Minibinder designs against an anti-sigma factor antagonist from the Bacteroidota/Chlorobiota group

Target sequence: MINITKESEKNIHIIKVEGDVDAASSIYLDKAISEALSLGQKRVLIDCNQLEYISSAGLGVFMSYIQDFENSDSRFVLFGLSDRVAGVFEILGLDQLLTIVKTKEEALIRVSNEI

Starting binder: GAEEEIRELFERLAELLRRMRRLGVEDYPAYRREFNTDKPFAERLLRAGRNPELMIALIRLLRLAAREMIEELERHERRERERRRR

The predicted pose of the binder on its target:
């Protein structure tokens, strides 16, 4: 079961992901990120504090958007991964390709930093 | 190389999808949607293959996907054996 909530803090779009991202539910994460890009959001945070599980399909969603965010000059930051879920990102090497930080405070700094 | 390994993994995923369909695995439509090589999933993943770090991540992702599908097939077989005993 997945729940996705969208919030805005000034010019920052926050996508909160709760529960499990698996083959059946990954499409909802995909749609949320796709919509943010189509609306021209330049600063996107993914709040993963309540992300409990992620399958290969969910990891593929994040991987598939790496180039799109670079090409649109948009900032894309994940925060709040549990140690267990973060370990899965590390096994694939996605921690080297995505901006992943521990806290919302760090994410806000990264998405606002011009350099 | 890595590109050849990626193609082999996609072929393996296609084979696993055919098995899931043939055996009537309940979640087959969701797996097909996410890992169908004919559609945006494959296109997105092949685009990622131009960066060496992305190619390595893609290989690892496809291996994980294959393992997840094999586990689902094994769960399905256990359920079928239990059903036939009844």
């Amino acid at each position: 079961m997945i729940n996705i909530t969208k919030e805005s803090e000034k010019n920052i779009h926050i996508i909160k992901v709760e529960g499990d991202v698996d083959a059946a539910s990954s499409i909802y994460l995909d749609k949320a990120i796709s919509e943010a890009l189509s609306l021209g959001q330049k600063r996107v945070l993914i709040d993963c504090n309540q992300l409990e599980y992620i399958s290969s399909a969910g990891l593929g969603v994040f991987m598939s958007y790496i180039q799109d965010f670079e090409n649109s000059d948009s900032r894309f930051v994940l925060f709040g991964l549990s140690d267990r879920v973060a370990g899965v990102f590390e096994i694939l090497g996605l921690d080297q390709l995505l901006t992943i930080v521990k806290t919302k405070e760090e994410a806000l700094i990264r998405v606002s930093n011009e350099i | 190389g890595a590109e050849e390994e990626i193609r082999e993994l996609f072929e393996r995923l296609a084979e696993l999808l055919r098995r899931m369909r043939r055996l009537g695995v309940e979640d087959y439509p969701a797996y097909r949607r996410e890992f169908n090589t004919d559609k945006p999933f494959a296109e997105r993943l092949l685009r990622a293959g131009r960066n060496p770090e992305l190619m390595i991540a893609l290989i690892r992702l496809l291996r994980l996907a294959a393992r997840e599908m094999i586990e689902e097939l094994e769960r399905h077989e256990r359920r079928e054996r239990e059903r036939r005993r009844r």

All structures and outcomes here are computational predictions, and none has been tested in the lab.

1. The binder replacements p.Glu34Leu, p.Arg44Asn and p.Ala57Gly together rank lower than the starting design, which remains the current lead. Glu34, in binder helix 2, hydrogen-bonds to target Ser26, and Arg44, in helix 3, to target Ser64. Leucine has no polar side chain to offer and asparagine has much less reach than arginine, and neither keeps a stable contact. The binder shifts, and its Phe35 leaves target Ser56 and Ala57 as its Tyr31 moves onto them. The lost hydrogen bonds are a plausible cause, though glycine at 57 may also loosen helix 4.

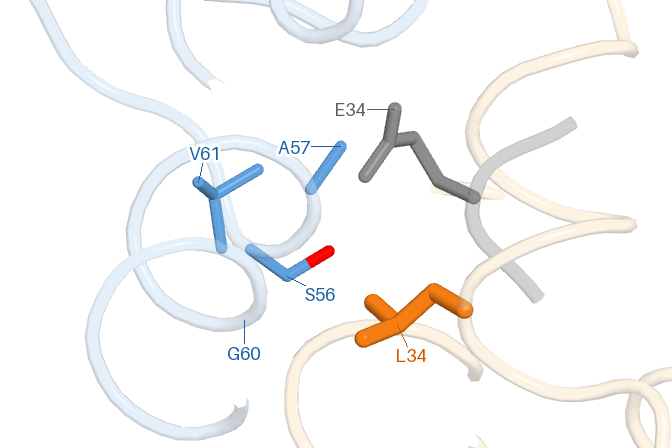
Binder p.Glu34Leu near target Ser56, Ala57, Gly60 and Val61, with the old binder overlaid on the new pose and the old side chain in gray, the new one in orange and target residues in blue. Only one of the repeated predictions is pictured each time, with dashes for its possible hydrogen bonds; the discussion ignores those that don't recur across predictions.

2. With p.Ala30Asp, p.Thr37Val and p.Leu54Ala, the design ranks higher and becomes the current lead, so all three carry forward. The replaced residues keep the same partners: binder position 30 lies against target Ala23 and Ala24, position 54 against target Leu97, and loop position 37 has none. The visible gain is in helix 3, where binder Phe41 settles on target Gly60 and Ser64 and binder Leu45 on target Met63, while binder Leu61 gives up Met63. A smaller residue at 54 might let this helix sit closer, but no replacement is tested alone.

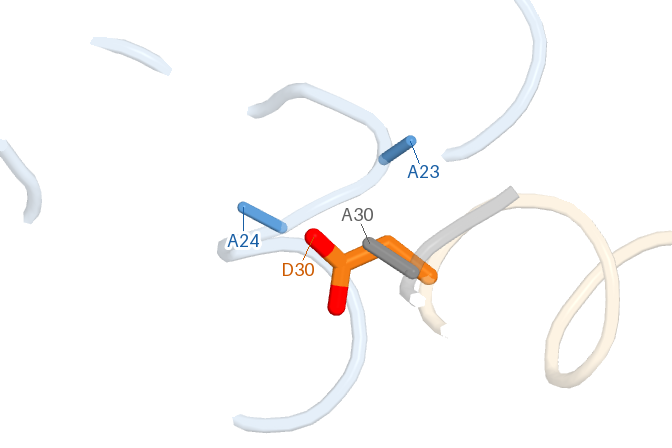
Binder p.Ala30Asp beside target Ala23 and Ala24.

3. Combining p.Asp30Glu, p.Glu34Phe and p.Leu58Gln is computed to be strongly unfavorable. The model cannot place this binder reliably, so only the old contacts offer clues. Phenylalanine at 34 cannot make the hydrogen bond to target Ser26, and glutamine at 58 puts a polar amide where leucine meets the hydrophobic target Met63. Either could matter, as could the longer side chain at 30 next to target Ala23 and Ala24.

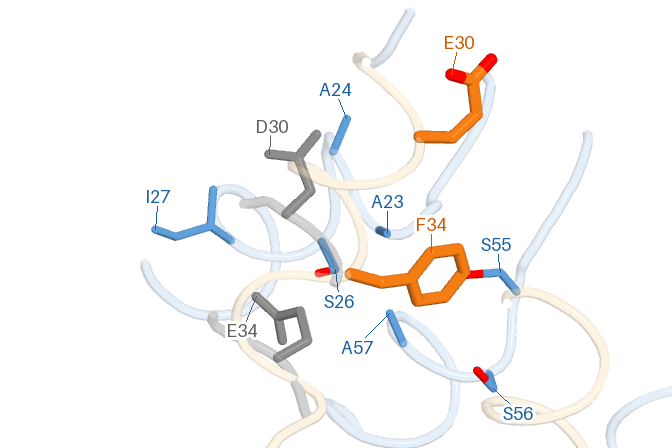
Binder p.Glu34Phe and p.Asp30Glu, overlaid on the earlier pose, near target Ala23, Ala24, Ser26, Ile27 and Ser55 to Ala57.

4. On its own, p.Leu45Val ranks lower than the current lead. Binder Leu45 extends from helix 3 to target Gly60, Met63 and Ser64, whereas valine only grazes Met63. The neighboring binder Arg44 also loses its hydrogen bond to target Ser64. Since glycine has no side chain, the target helix is recessed here, and valine is probably too short to fill the space.

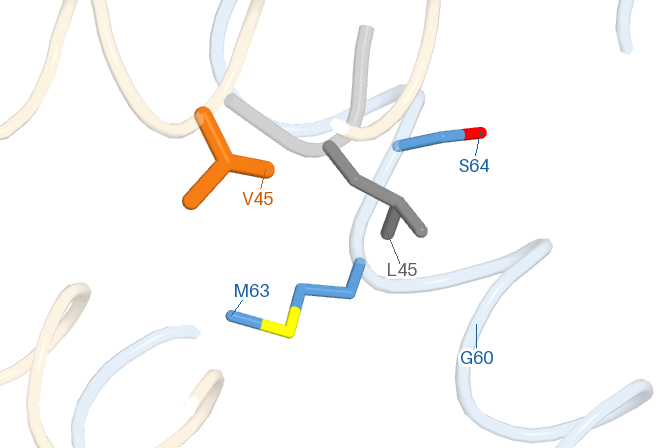
Binder p.Leu45Val facing target Gly60, Met63 and Ser64.

5. The design carrying p.Ala57Gly, p.Leu64Tyr and p.Glu68Asp, all in helix 4, ranks much lower. Binder Glu68 hydrogen-bonds to both the backbone and side chain of target Ser56, at the start of a target helix, where exposed backbone NH groups suit a carboxylate. Aspartate keeps the charge but is one carbon shorter and makes no lasting contact. Tyr64 lies on target Leu92 instead of Ser56, and Gly57 hardly reaches target Met63. In the shifted pose, binder Arg33 gains salt bridges to target Asp20 and Asp22, but binder Phe41 and Arg44 lose their hold around target Ser64. The new charge pairs apparently do not make up for the losses.

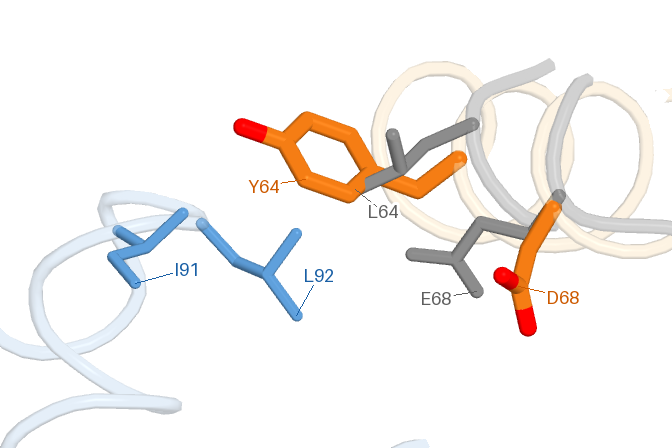
Binder p.Glu68Asp and p.Leu64Tyr with target Ile91 and Leu92, the old binder superimposed on the new pose.

6. Taken alone, p.Leu64Ile is computed to be unfavorable. Binder Leu64 rests on target Ser56, while isoleucine only brushes target Ile91 and Leu92. The binder moves much as in design 5, with Arg33 reaching target Asp20 and with Phe41 and Arg44 losing contacts along the target helix. The two side chains are equal in size and similarly hydrophobic, so shape is the likely issue: isoleucine branches right next to the backbone.

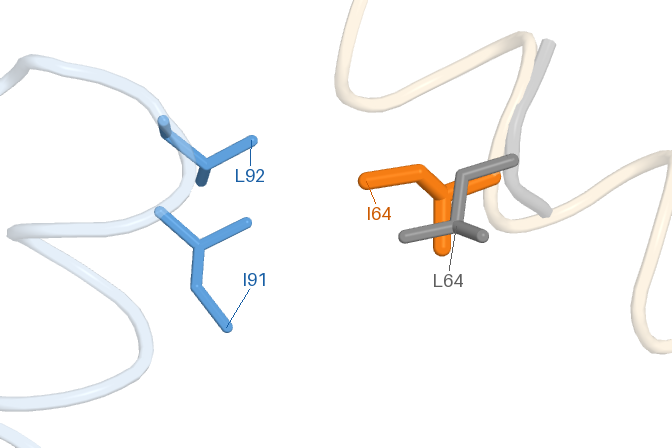
Binder p.Leu64Ile near target Ile91 and Leu92, with the old binder overlaid on the new pose.

7. A lower rank follows from p.Ala57Val, p.Leu58Met and p.Leu64Met. Binder Val57 extends alanine's contact with target Met63 to Leu92, Leu94 and Leu97, and Met58 stays on Met63. Met64, however, trades target Ser56 for Leu92, the pose moves, and binder Phe41 and Arg44 again lose contacts near target Ser64. Fuller contact with the hydrophobic patch may come at the expense of helix 3, although the three effects cannot be separated.

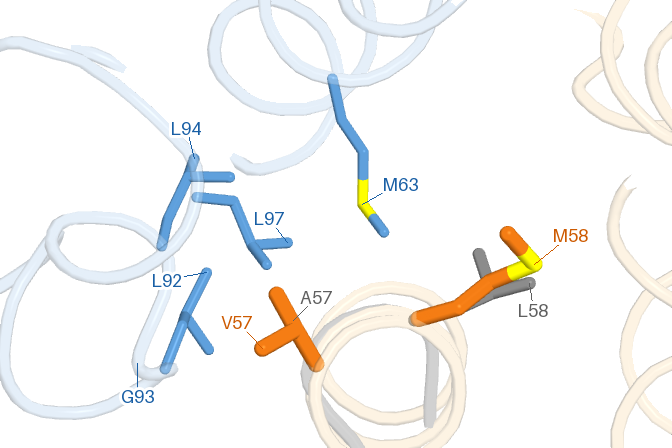
Binder p.Ala57Val and p.Leu58Met against target Met63, Leu92, Gly93, Leu94 and Leu97.

8. The single replacement p.Ala65Gly ranks far below the current lead. Binder Ala65 has only a marginal contact with target Ser56, and glycine has none. Yet the whole binder shifts, bringing Arg33 to target Asp20 and Asp22 and costing Phe41, Arg44 and Leu45 contacts with target Met63 or Ser64. Alanine favors a helix and glycine does not, so the likely cost is weaker support for the stretch that presents binder Leu61, Leu64 and Glu68.

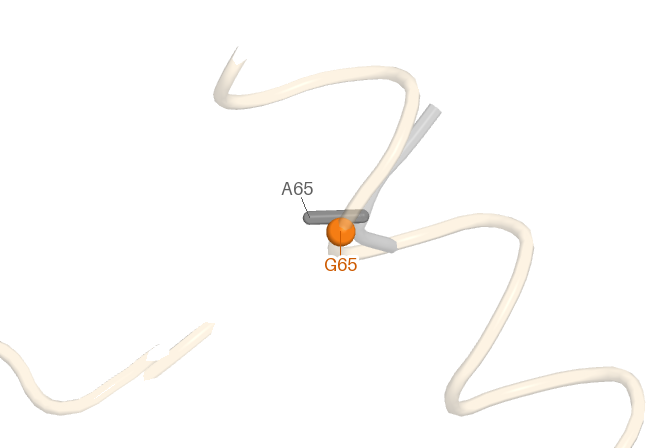
Binder p.Ala65Gly, with the old binder superimposed on the new pose and no target residue near enough to show.

9. Together, p.Arg33Met, p.Ala48Pro and p.Leu61Gln are computed to be very unfavorable, and no trustworthy complex emerges. In the current lead, binder Arg33 donates a hydrogen bond to the backbone of target Ala23, which methionine cannot do. Binder Ala48 touches target Met63 from helix 3, which proline could distort. Binder Leu61 nestles among target Ser56, Leu59, Gly60 and Leu92, a largely nonpolar site that should suit glutamine poorly. Any of these could account for the result.

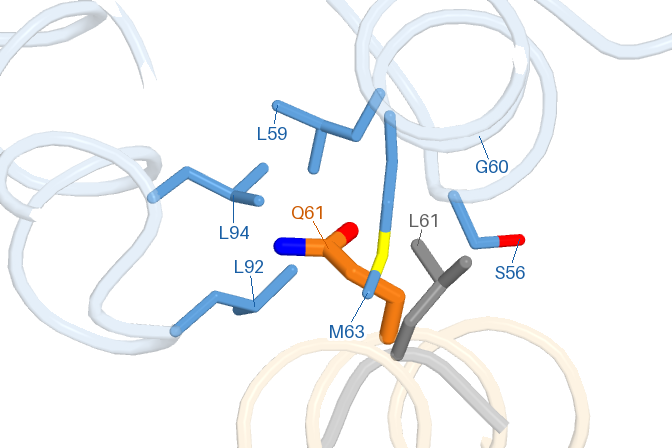
Binder p.Leu61Gln, placed on the earlier pose, among target Ser56, Leu59, Gly60, Met63, Leu92 and Leu94.

10. The set p.Arg33Ala, p.Leu45Val and p.Glu53Asp ranks much lower. Binder Ala33 loses the hydrogen bond to target Ala23, and Val45 has no consistent contact. Position 53 stays peripheral, skimming target Gln96 instead of Leu97. Binder Leu61 also comes away from target Gly60 and Leu92. The drop is larger than with p.Leu45Val alone, which suggests an added cost from one or both of the other replacements.

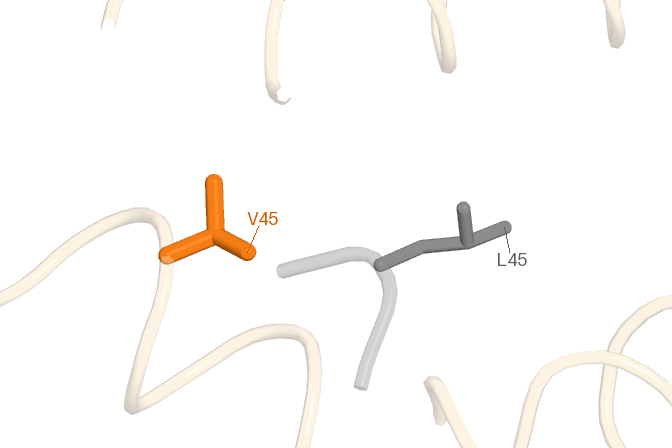
Binder p.Leu45Val, with the old binder overlaid on the new pose and no target residue within drawing range.

11. By itself, p.Leu61Lys is computed to be strongly unfavorable, leaving the binder's placement uncertain. This isolates the helix 4 leucine that sits against target Ser56, Leu59, Gly60 and Leu92. Lysine would bring a charge into that site with no acidic partner to offset the loss of water. The result fits design 9 and suggests that this position needs a hydrophobic side chain.

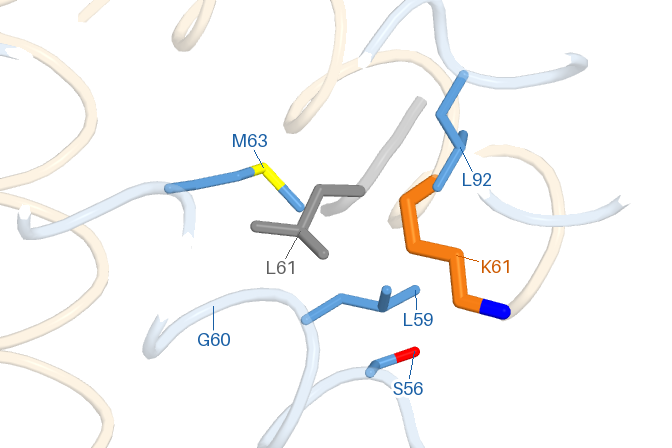
Binder p.Leu61Lys with target Ser56, Leu59, Gly60, Met63 and Leu92.

12. With p.Arg44Gln, p.Arg47Leu and p.Leu64Met, the design ranks far lower. In the current lead, binder Arg44 forms a salt bridge with the target's Asp30, hydrogen-bonds to target Ser64 and lies along target Tyr65. The shorter, neutral glutamine keeps none of this. Leu47 loses arginine's faint contact with target Gln67 and Asp68, and as the pose shifts, binder Leu45 leaves target Met63 and Ser64. Met64 retains target Ser56 and adds Leu59, so the clearest losses are in helix 3, though no single cause is established.

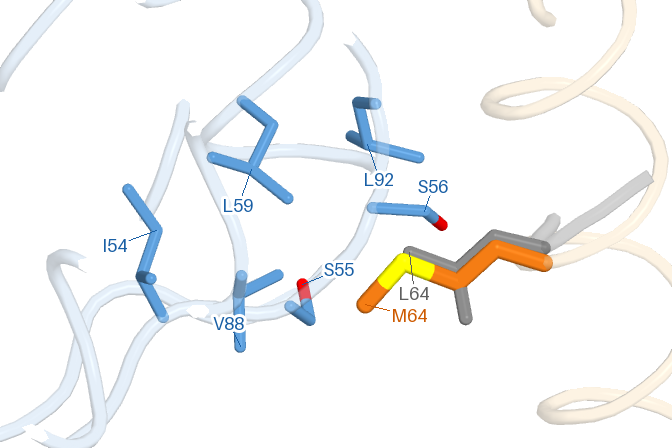
Binder p.Leu64Met near target Ile54, Ser55, Ser56, Leu59, Val88 and Leu92.

13. The aromatic replacements p.Asp30Phe, p.Tyr31Phe and p.Arg60Tyr are computed to be highly unfavorable, and the model settles on no dependable arrangement. Previously, binder Asp30 and Tyr31 meet the target loop at Ala23, and binder Arg60 lies against target Leu92. Rigid rings at 30 and 60 may fit these surfaces poorly, and position 31 loses its hydroxyl, but without a pose these remain guesses.

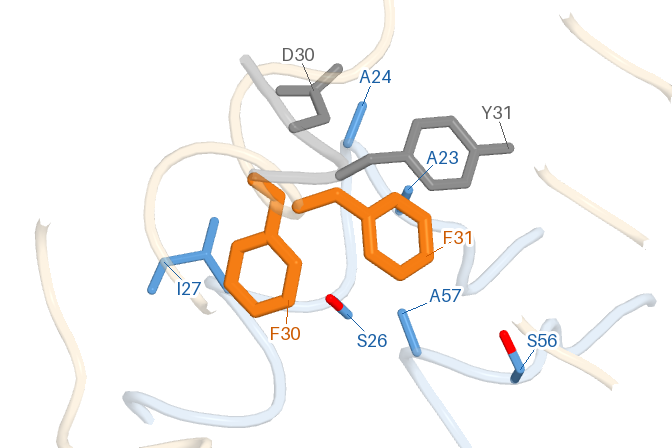
Binder p.Asp30Phe and p.Tyr31Phe near target Ala23, Ala24, Ser26, Ile27, Ser56 and Ala57.

14. The charge reversal p.Arg79Glu ranks higher and is carried forward in the new current lead. Neither residue contacts the target from this far end of helix 4. Binder Phe41 actually loses target Ser64, and binder Leu45 loses Met63 and Ser64, so the contacts do not explain the gain. Glutamate might stabilize the arginine-rich tail by easing repulsion and pairing with nearby positive charges.

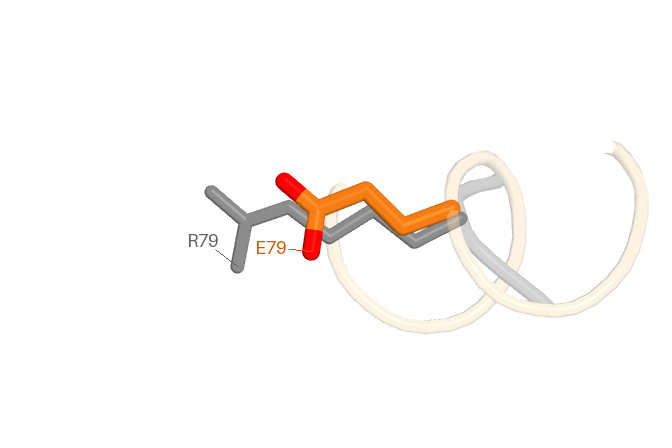
Binder p.Arg79Glu, with no target residue close enough to appear.

15. Introducing p.Asp27Leu is computed to be very unfavorable. This binder loop residue, just before helix 2, is out of contact with the target in both versions. Binder Arg33 loses its hydrogen bond to target Ala23 and binder Glu68 loses target Ser55, while binder Tyr28 gains target Ala23 and the Phe41–Ser64 and Leu45–Met63 contacts return. Aspartate often caps the start of a helix, so leucine may unsettle the way helix 2 is presented.

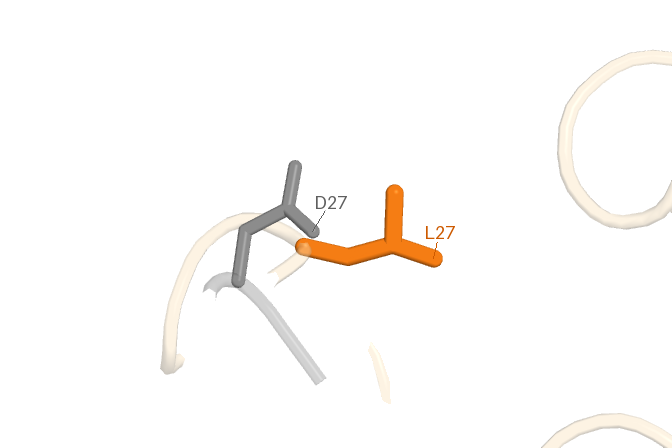
Binder p.Asp27Leu, with no target residue near enough to be shown.

16. The combination of p.Arg50Gly, p.Met55Gln and p.Ile70Glu ranks much lower than the current lead. None of these positions, in helices 3 and 4, touches the target before or after. Even so, the pose shifts and binder Asp30 and Arg33 pull away from the target loop at Ala23, while binder Tyr31 gains target Ala57 and binder Ala54 gains target Leu97. Adding a glycine and making two hydrophobic residues polar may disturb the binder's own fold.

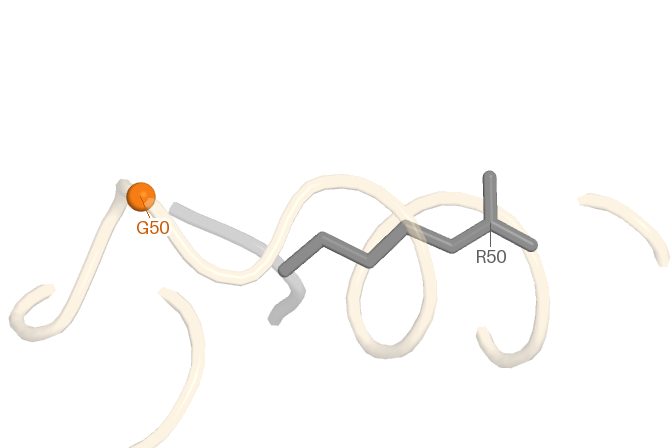
Binder p.Arg50Gly, with the old binder superimposed on the new pose and no target residue close by.

The best overall is design 14, which carries p.Ala30Asp, p.Thr37Val, p.Leu54Ala and p.Arg79Glu. It ranks far higher than the starting binder, and its interface is predicted with confidence.

Final binder: GAEEEIRELFERLAELLRRMRRLGVEDYPDYRREFNVDKPFAERLLRAGRNPEAMIALIRLLRLAAREMIEELERHEREERERRRR

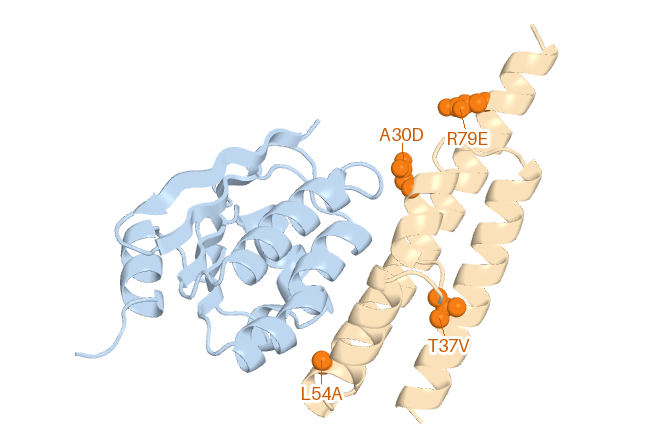
The final complex, with the target in pale blue, the binder in pale orange and the side chains that differ from the start as orange spheres.

For this target, the predictions favor a hydrophobic center laid over the helix that starts at its Ser56. Binder Leu61 fills the site by target Leu59 and Leu92, with binder Phe41 and Leu45 over target Gly60 and binder Ala48, Ala57 and Leu58 against target Met63. Binder Phe35 and Leu64 cover target Ser56. The single replacements support leucine over lysine at 61, over valine at 45 and over isoleucine at 64.

Around that center, the predictions favor long polar side chains: binder Glu68 for target Ser56, Arg44 for target Asp30 and Ser64, Glu34 for target Ser26, and Arg33 and Arg60 for the backbone of target Ala23 and Ile91, respectively. These are only changed in combinations, so their individual worth is less certain. Away from the interface, the predictions favor keeping binder Asp27 and Ala65 and placing glutamate at 79. They argue against charge in the hydrophobic center, glycine within the helices, and new contacts that come with a shift away from this pose.